This site on a bacterial antitoxin asks a binder to cover hydrophobic side chains while accommodating the charged and polar groups beside them. Valine, isoleucine, leucine, proline and tyrosine share the surface with lysine, arginine, histidine and aspartate, and most of the site lies in loops.

Target sequence: MNWRDYIVVDPGVCHGKACIKGTRIPVSVILDNLAAGLSLDEVLRSYPSLNREAVQAALLYAAELARERVVAIPA

Starting design, a helical minibinder of 76 residues: SSIPEKIEELIEEFQRRFPGVKAVRELFAKFIMPEDLENLKLSESDYEKIKSLVESAKSPEEADKKAEEIKKILTQ

This is the structural model for those sequences.
Amino acid sequence: MNWRDYIVVDPGVCHGKACIKGTRIPVSVILDNLAAGLSLDEVLRSYPSLNREAVQAALLYAAELARERVVAIPA
Amino acid sequence: SSIPEKIEELIEEFQRRFPGVKAVRELFAKFIMPEDLENLKLSESDYEKIKSLVESAKSPEEADKKAEEIKKILTQ
Repeated sequence: MNWRDYIVVDPGVCHGKACIKGTRIPVSVILDNLAAGLSLDEVLRSYPSLNREAVQAALLYAAELARERVVAIPA
Repeated sequence: SSIPEKIEELIEEFQRRFPGVKAVRELFAKFIMPEDLENLKLSESDYEKIKSLVESAKSPEEADKKAEEIKKILTQ
């Protein structure tokens, strides 16, 4: 799956935070729920606009950010 | 900021602090759009009540009860 198909970063949406496309649900909210011990099913019940793929995309996006460091942009 | 925008920010902060509390998630999911709050004709007094409820919650049990109180204010 390609997380880029599920996530938008736009200053006019969610105050520039990464959000699930077609929703105003921030990736951070999904991560907060999972970190609190909610199952995937519980997250989907709490936010019916989400689907399993969107939650997986949020996790993949977060994993990509966690691997990233402050780096210079290659010329 | 408008009163609806300020209240939306309080609800988002509440969810960040208490994501494991179902009533808090339900509150956030219902009022995720500031536009939904604009239709409620909320006052500065309503904002101050909601702010006090959010700030005073010290435990998941308190957050659960206070989220239900906030929902009642927003659905009057």

All structures and outcomes here come from computation, and none from experiment. Mutations are always in the binder, and target residues are marked as such.

At the start, helix 1 pairs Glu12 with target Lys17 and rests Gln15 on target Val29. In the following loop, Pro19 lies against target Asp32 and Ala36. On helix 2, Arg25 meets target Leu38 and hydrogen-bonds to target Ser46, Phe28 covers target Val29 and Tyr47, and Ala29 adjoins the same tyrosine. Ile32 and Met33 lean on target Arg24.

After Arg16Ser, Gly20Ser and Leu74Ile in trial 1, the binder is predicted to bind tighter, and this variant becomes the baseline. The mutated positions explain little: 16 still grazes target Asp32, 20 still grazes target Ala36 and Leu38, and 74 stays off the interface. Elsewhere, Glu8 gains a salt bridge to target Arg24 and Glu9 a hydrogen bond to target His15, while Met33 leaves target Arg24. Helix 1 may be better seated, but no single mutation can take the credit.

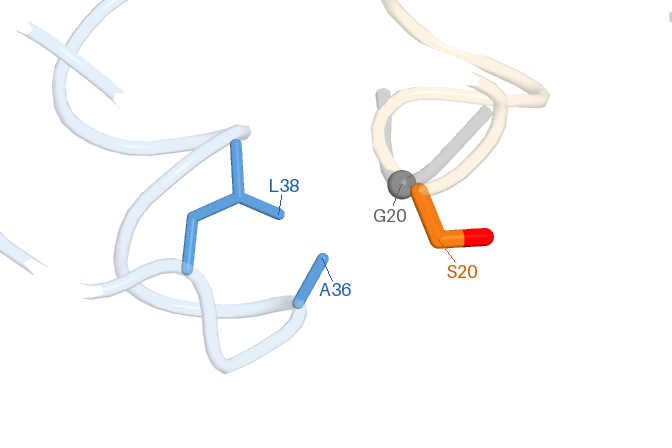
Gly20Ser, with the old residue in gray, the new one in orange, and target Ala36 and Leu38 in blue. Throughout, dashed lines are the polar contacts of just the one model drawn; a bond that most other predictions lack is treated as absent in the text.

The Glu12Leu, Ser20Tyr, Arg25Phe and Leu37Asp variant of trial 2 is one to drop, with far worse predicted binding. It has no reliable placement on the target, so only the old contacts can be read. Leucine cannot keep the salt bridge to target Lys17, nor phenylalanine the hydrogen bond to target Ser46. Either loss could matter, as could the new bulk at 20 or charge at 37.

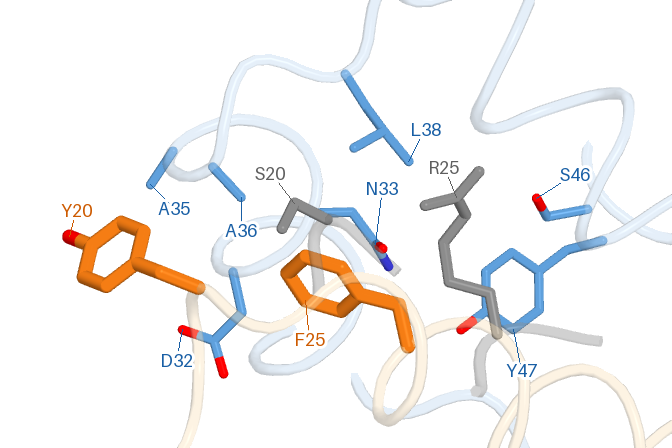
Arg25Phe and Ser20Tyr, with target residues including Ala36, Leu38, Ser46 and Tyr47.

Here is what Glu8Gln, Glu12Leu, Ile32Phe and Leu37Ala do in trial 3: they lower predicted affinity sharply, and the baseline stands. The bound arrangement is uncertain. Helix 1 gives up the acids that paired with target Arg24 and Lys17, a plausible cost beside two basic residues. The isoleucine that fitted against target Arg24, Ile25 and Tyr47 is also gone.

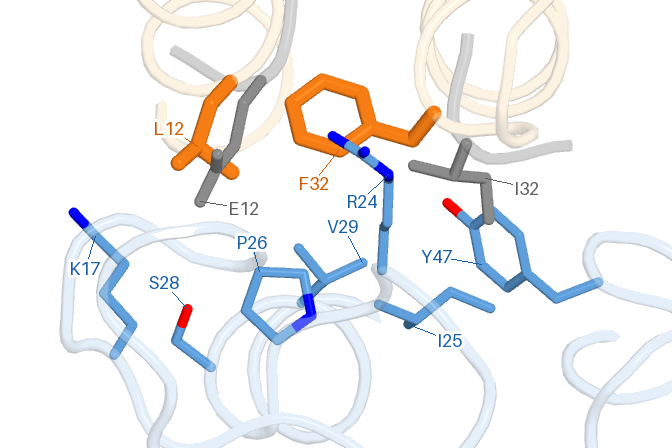
Glu12Leu and Ile32Phe, with target residues including Lys17, Arg24, Ile25 and Tyr47.

In trial 4, Glu5Asp with Ile32Phe appears to compromise modelled binding, and the pair is set aside. Asp5 on helix 1 picks up only a glancing contact with target Arg24. Phe32 trades the isoleucine's packing for light touches on target Thr23, Arg24 and Ser49, suggesting that the ring does not settle well in this background.

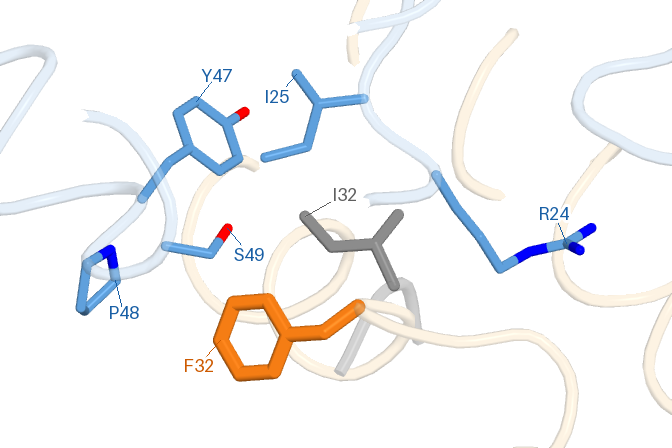
Ile32Phe beside target Arg24, Ile25, Tyr47, Pro48 and Ser49.

Following Glu9Thr, Ser16Asn and Arg25Leu in trial 5, predicted binding is greatly reduced, and nothing is kept. No dependable complex emerges. Leucine might preserve a nonpolar contact with target Leu38, but its side chain cannot hydrogen-bond to target Ser46. The shorter Thr9 may also fall short of target His15.

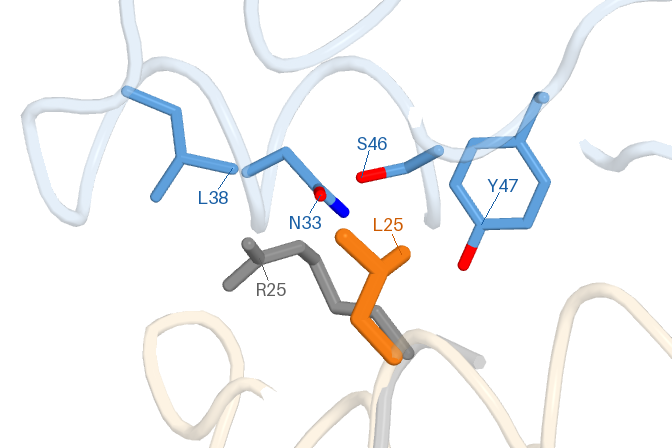
Arg25Leu, overlaid on the earlier design's pose, with target Asn33, Leu38, Ser46 and Tyr47.

After Glu12Leu, Ile32Phe and Asp64Glu in trial 6, the binder is expected to bind about as before, so the baseline stays. Leu12 replaces the salt bridge with packing against target Lys17 and Pro26. Phe32 only brushes target Arg24, and position 64 on helix 5 makes no lasting contact. A gain at 12 may be offsetting a loss at 32.

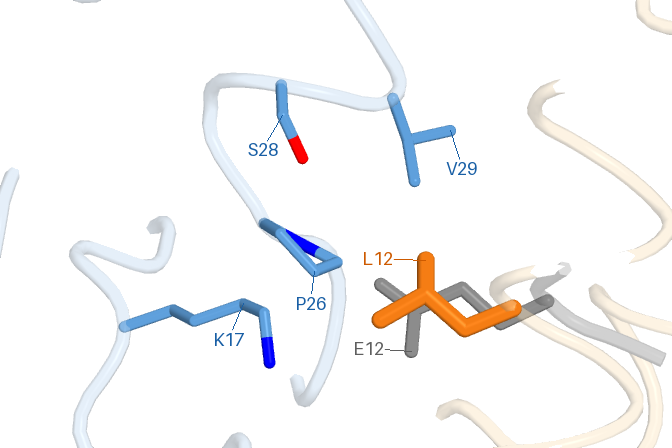
Glu12Leu beside target Lys17, Pro26, Ser28 and Val29.

The Glu12Leu and Leu37Ala variant of trial 7 is a keeper, predicted to bind better, and becomes the baseline. Leu12 again lies against target Lys17 and Pro26, while Ala37 on helix 3 gives up a faint contact with target Arg24. A lysine's methylene chain and a proline ring offer a nonpolar surface, and covering it may be worth more than an exposed ion pair, though Ala37 could contribute too. In hindsight, Glu8Gln becomes the leading suspect in trial 3.

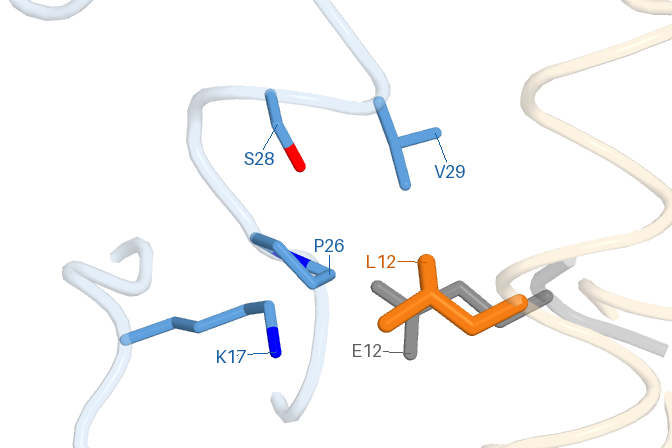
Glu12Leu with target Lys17, Pro26, Ser28 and Val29.

Trial 8 brings Glu5Asp, Phe31Ile, Ile32Phe and Glu48Asn, which together raise predicted affinity and are all carried forward. Position 31, previously off the interface, now makes a backbone hydrogen bond to target Arg24, and Phe32 packs against that arginine instead of target Ile25 and Tyr47. Asp5 loosens its contact with target His15, whose hydrogen bond passes from Glu9 to Glu8. Since Glu5Asp and Ile32Phe fare worse in trial 4, context seems to matter. Ile31 may help its neighbour settle, a likelier explanation than Asn48, which has no lasting target contact.

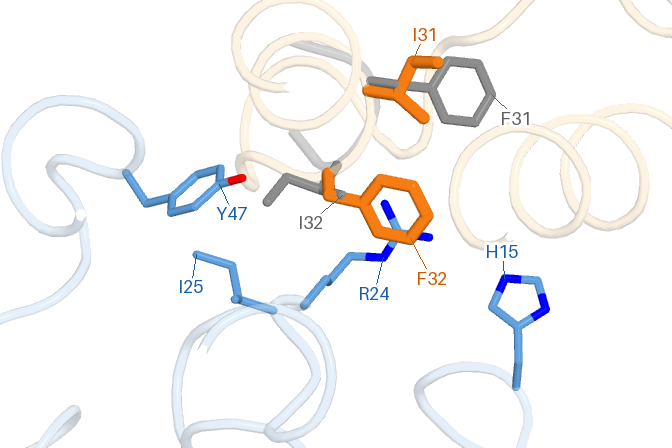
Ile32Phe and Phe31Ile with target His15, Arg24, Ile25 and Tyr47.

In trial 9, Glu8Leu, Arg25Lys and Ala37Leu appear to compromise computed binding severely and are discarded. The binder cannot be placed with confidence. Leu8 removes the carboxylate that served both target His15 and Arg24. Lys25 keeps the charge but lacks arginine's reach and flat guanidinium group, and Leu37 adds bulk where alanine now rests on target Arg24. Their effects cannot be separated.

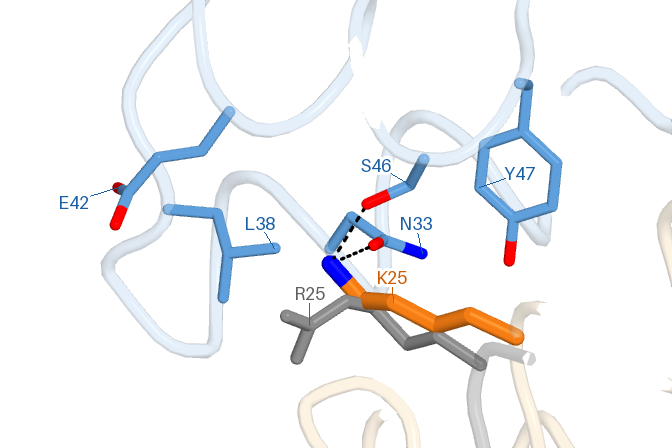
Arg25Lys with target Asn33, Leu38, Glu42, Ser46 and Tyr47.

Following Ser16His, Phe28Tyr and Phe32Glu in trial 10, predicted binding is much reduced, and the baseline holds. Yet each new side chain finds a hydrogen bond: His16 to target Asp32, Tyr28 to the backbone of target Arg24, and Glu32 to target Ser49. Meanwhile position 28 shifts from target Val29 to Pro26, and position 32 from target Arg24 to Ile25. The new bonds may not repay the cost of stripping water from polar groups and disturbing the packing.

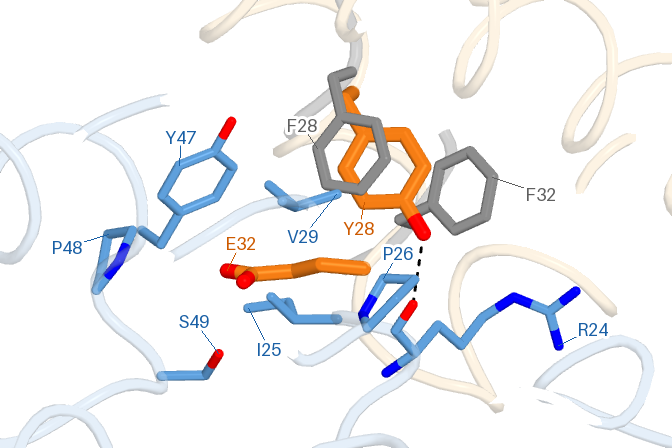
Phe28Tyr and Phe32Glu, with target residues including Arg24, Pro26, Tyr47 and Ser49.

After Glu8Trp, Ser16His and Arg25Trp in trial 11, the binder is predicted to bind far more loosely, and the variant is dropped. Its position on the target is unresolved. Two large rings replace the charged side chains that bonded to target His15, Arg24 and Ser46, so lost polar pairing and crowding are both plausible causes.

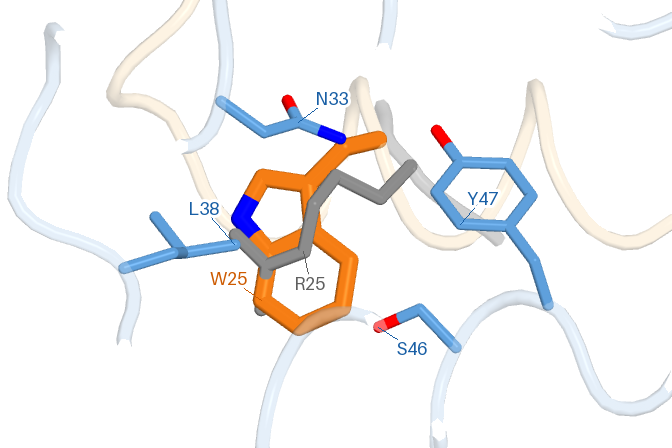
Arg25Trp with target Asn33, Leu38, Ser46 and Tyr47.

The Arg25Pro and Ala37Leu variant of trial 12 is another to drop, with far worse modelled binding and no trustworthy complex. Proline removes the long side chain that reached target Leu38 and Ser46, and its missing amide hydrogen may disturb helix 2. Leucine at 37 is tolerated in earlier baselines, which points toward the proline without proving it responsible.

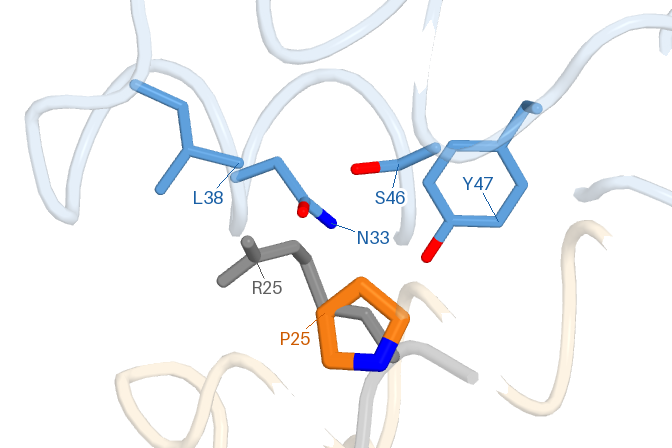
Arg25Pro with target Asn33, Leu38, Ser46 and Tyr47.

Here is what Asp5Glu, Gln15Ala, Phe28Tyr and Ile74Leu do in trial 13: they lower predicted affinity steeply, and none is retained. The new contacts cannot be read reliably. Positions 5 and 74 merely revert to their starting residues, whereas Gln15 and Phe28 both covered target Val29. Shortening one and adding a hydroxyl to the other may spoil that patch.

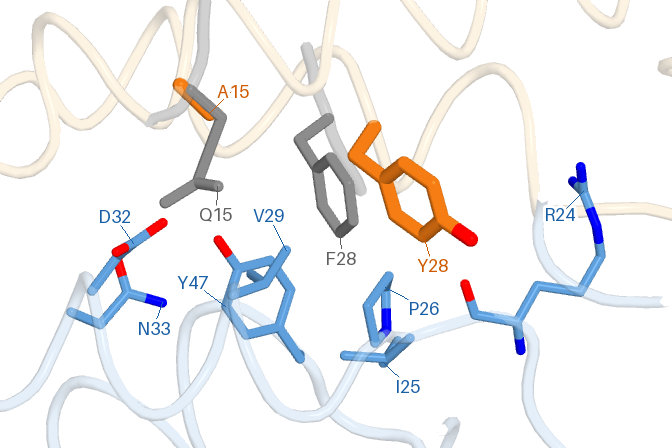
Phe28Tyr and Gln15Ala, overlaid on the earlier design's pose, with target residues including Val29, Asp32 and Tyr47.

In trial 14, Asp5Tyr and Glu9Phe appear to weaken modelled binding, leaving the baseline in place. Tyr5 packs against target His15 and hydrogen-bonds to it, where aspartate only grazed it, and Phe9 keeps the glutamate's contact with that ring. These contacts do not explain the decline. Losing two negative charges near the target's basic residues is one possibility.

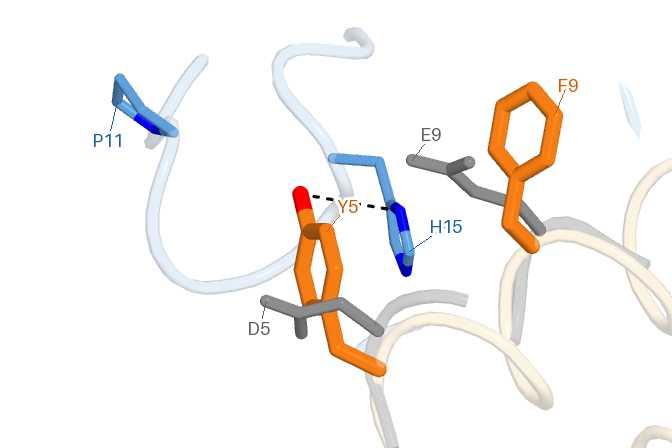
Asp5Tyr and Glu9Phe with target Pro11 and His15.

Following Glu8Gln, Glu9Thr, Ser16Asn and Arg25Leu in trial 15, computed binding is greatly reduced, and the set is rejected. No clear binding mode remains. The three mutations of trial 5 recur, again removing the side chain that bonds to target Ser46. Glutamine at 8 also lacks the charge for a salt bridge to target Arg24.

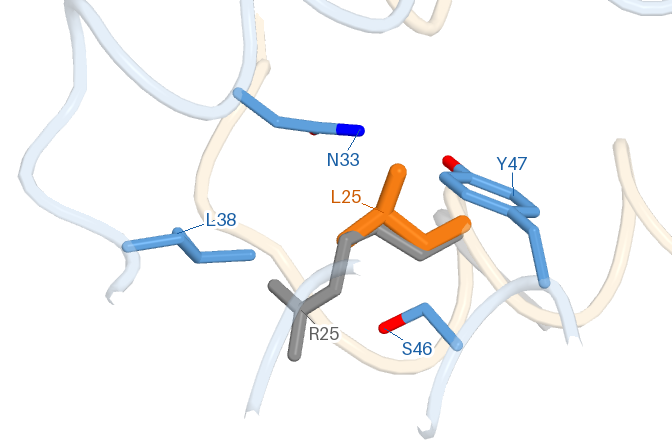
Arg25Leu, superimposed on the earlier design's pose, with target Asn33, Leu38, Ser46 and Tyr47.

After Arg25Tyr, Phe28Met, Phe32Asp and Met33Leu in trial 16, the binder is expected to bind much more loosely, and the baseline is unchanged. There is no dependable structure to inspect. The replaced residues covered a broad surface, including target Arg24, Val29, Leu38 and the stretch from Ser46 to Ser49, so the loss cannot be pinned on one position.

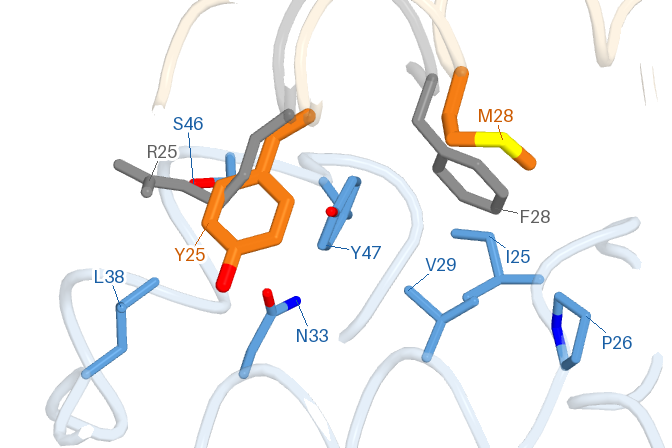
Arg25Tyr and Phe28Met, overlaid on the earlier design's pose, with target residues including Val29, Leu38, Ser46 and Tyr47.

The Ser20Arg, Phe28Ala, Asn39Lys and Leu40Ile variant of trial 17 is a keeper, with better predicted binding. Arg20 reaches from its loop to lie against target Ala36 and hydrogen-bond to its backbone. Ala28 keeps target Tyr47 but releases target Val29, while 39 and 40 stay off the interface. New hydrogen bonds join Asp5 to target His15, Gln15 to target Asp32, and the backbones of Phe32 and target Arg24. In exchange, target His15 loses its bond to Glu8 and its packing with Glu9, and Pro19 leaves target Asp32. The smaller residue at 28 may let the backbones approach while Arg20 secures the edge, but neither is tested alone.

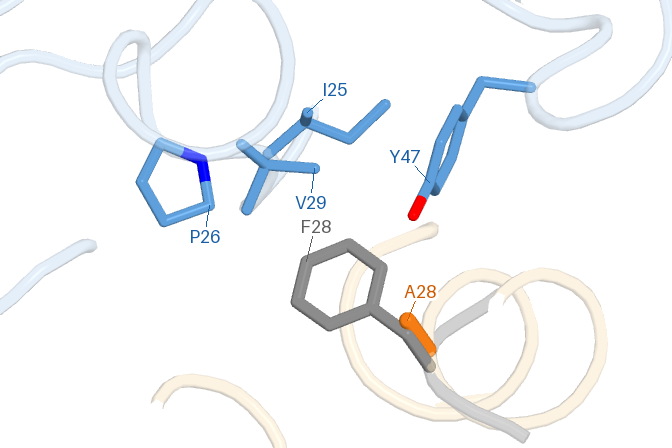
Phe28Ala with target Ile25, Pro26, Val29 and Tyr47.

This variant is the best overall, combining the mutations of trials 1, 7, 8 and 17. It is predicted to bind far better than the starting design, and its interface is modelled with confidence.

Final sequence: SSIPDKIEELILEFQSRFPRVKAVRELAAKIFMPEDAEKIKLSESDYNKIKSLVESAKSPEEADKKAEEIKKIITQ

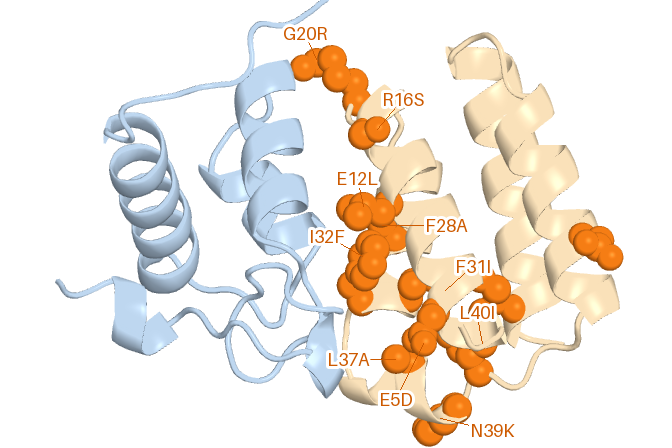
The whole final complex, with the target in pale blue, the binder in pale orange, and side chains that differ from the start as orange spheres.

The predictions favor a helix 1 that mixes acidic and nonpolar side chains: Asp5 at target His15, Glu8 paired with target Arg24, Leu12 against target Lys17, and Gln15 spanning target Val29 and Asp32. In the loop, Pro19 and the long hydrogen-bond donor Arg20 hold target Ala36. On helix 2, they favor Arg25 at target Leu38 and Ser46, with small side chains at 28 and 29 against target Tyr47. Position 32 suits a hydrophobic residue. With Ile31 beside it, Phe32 covers target Arg24, Ile25 and Pro26 and makes backbone hydrogen bonds with the first two. Met33 extends the packing to target Tyr47 and Pro48, and Pro34 to target Thr23.

The predictions disfavor replacing Glu8 or Arg25, placing tyrosine at 28 or an acid at 32, and exchanging the acids at 5 and 9 for aromatic rings. Each warning rests on variants carrying several mutations, and the one most often repeated is to keep Arg25. Added hydrogen bonds alone do not ensure better predicted binding, particularly when they bring polar groups into the nonpolar part of this interface.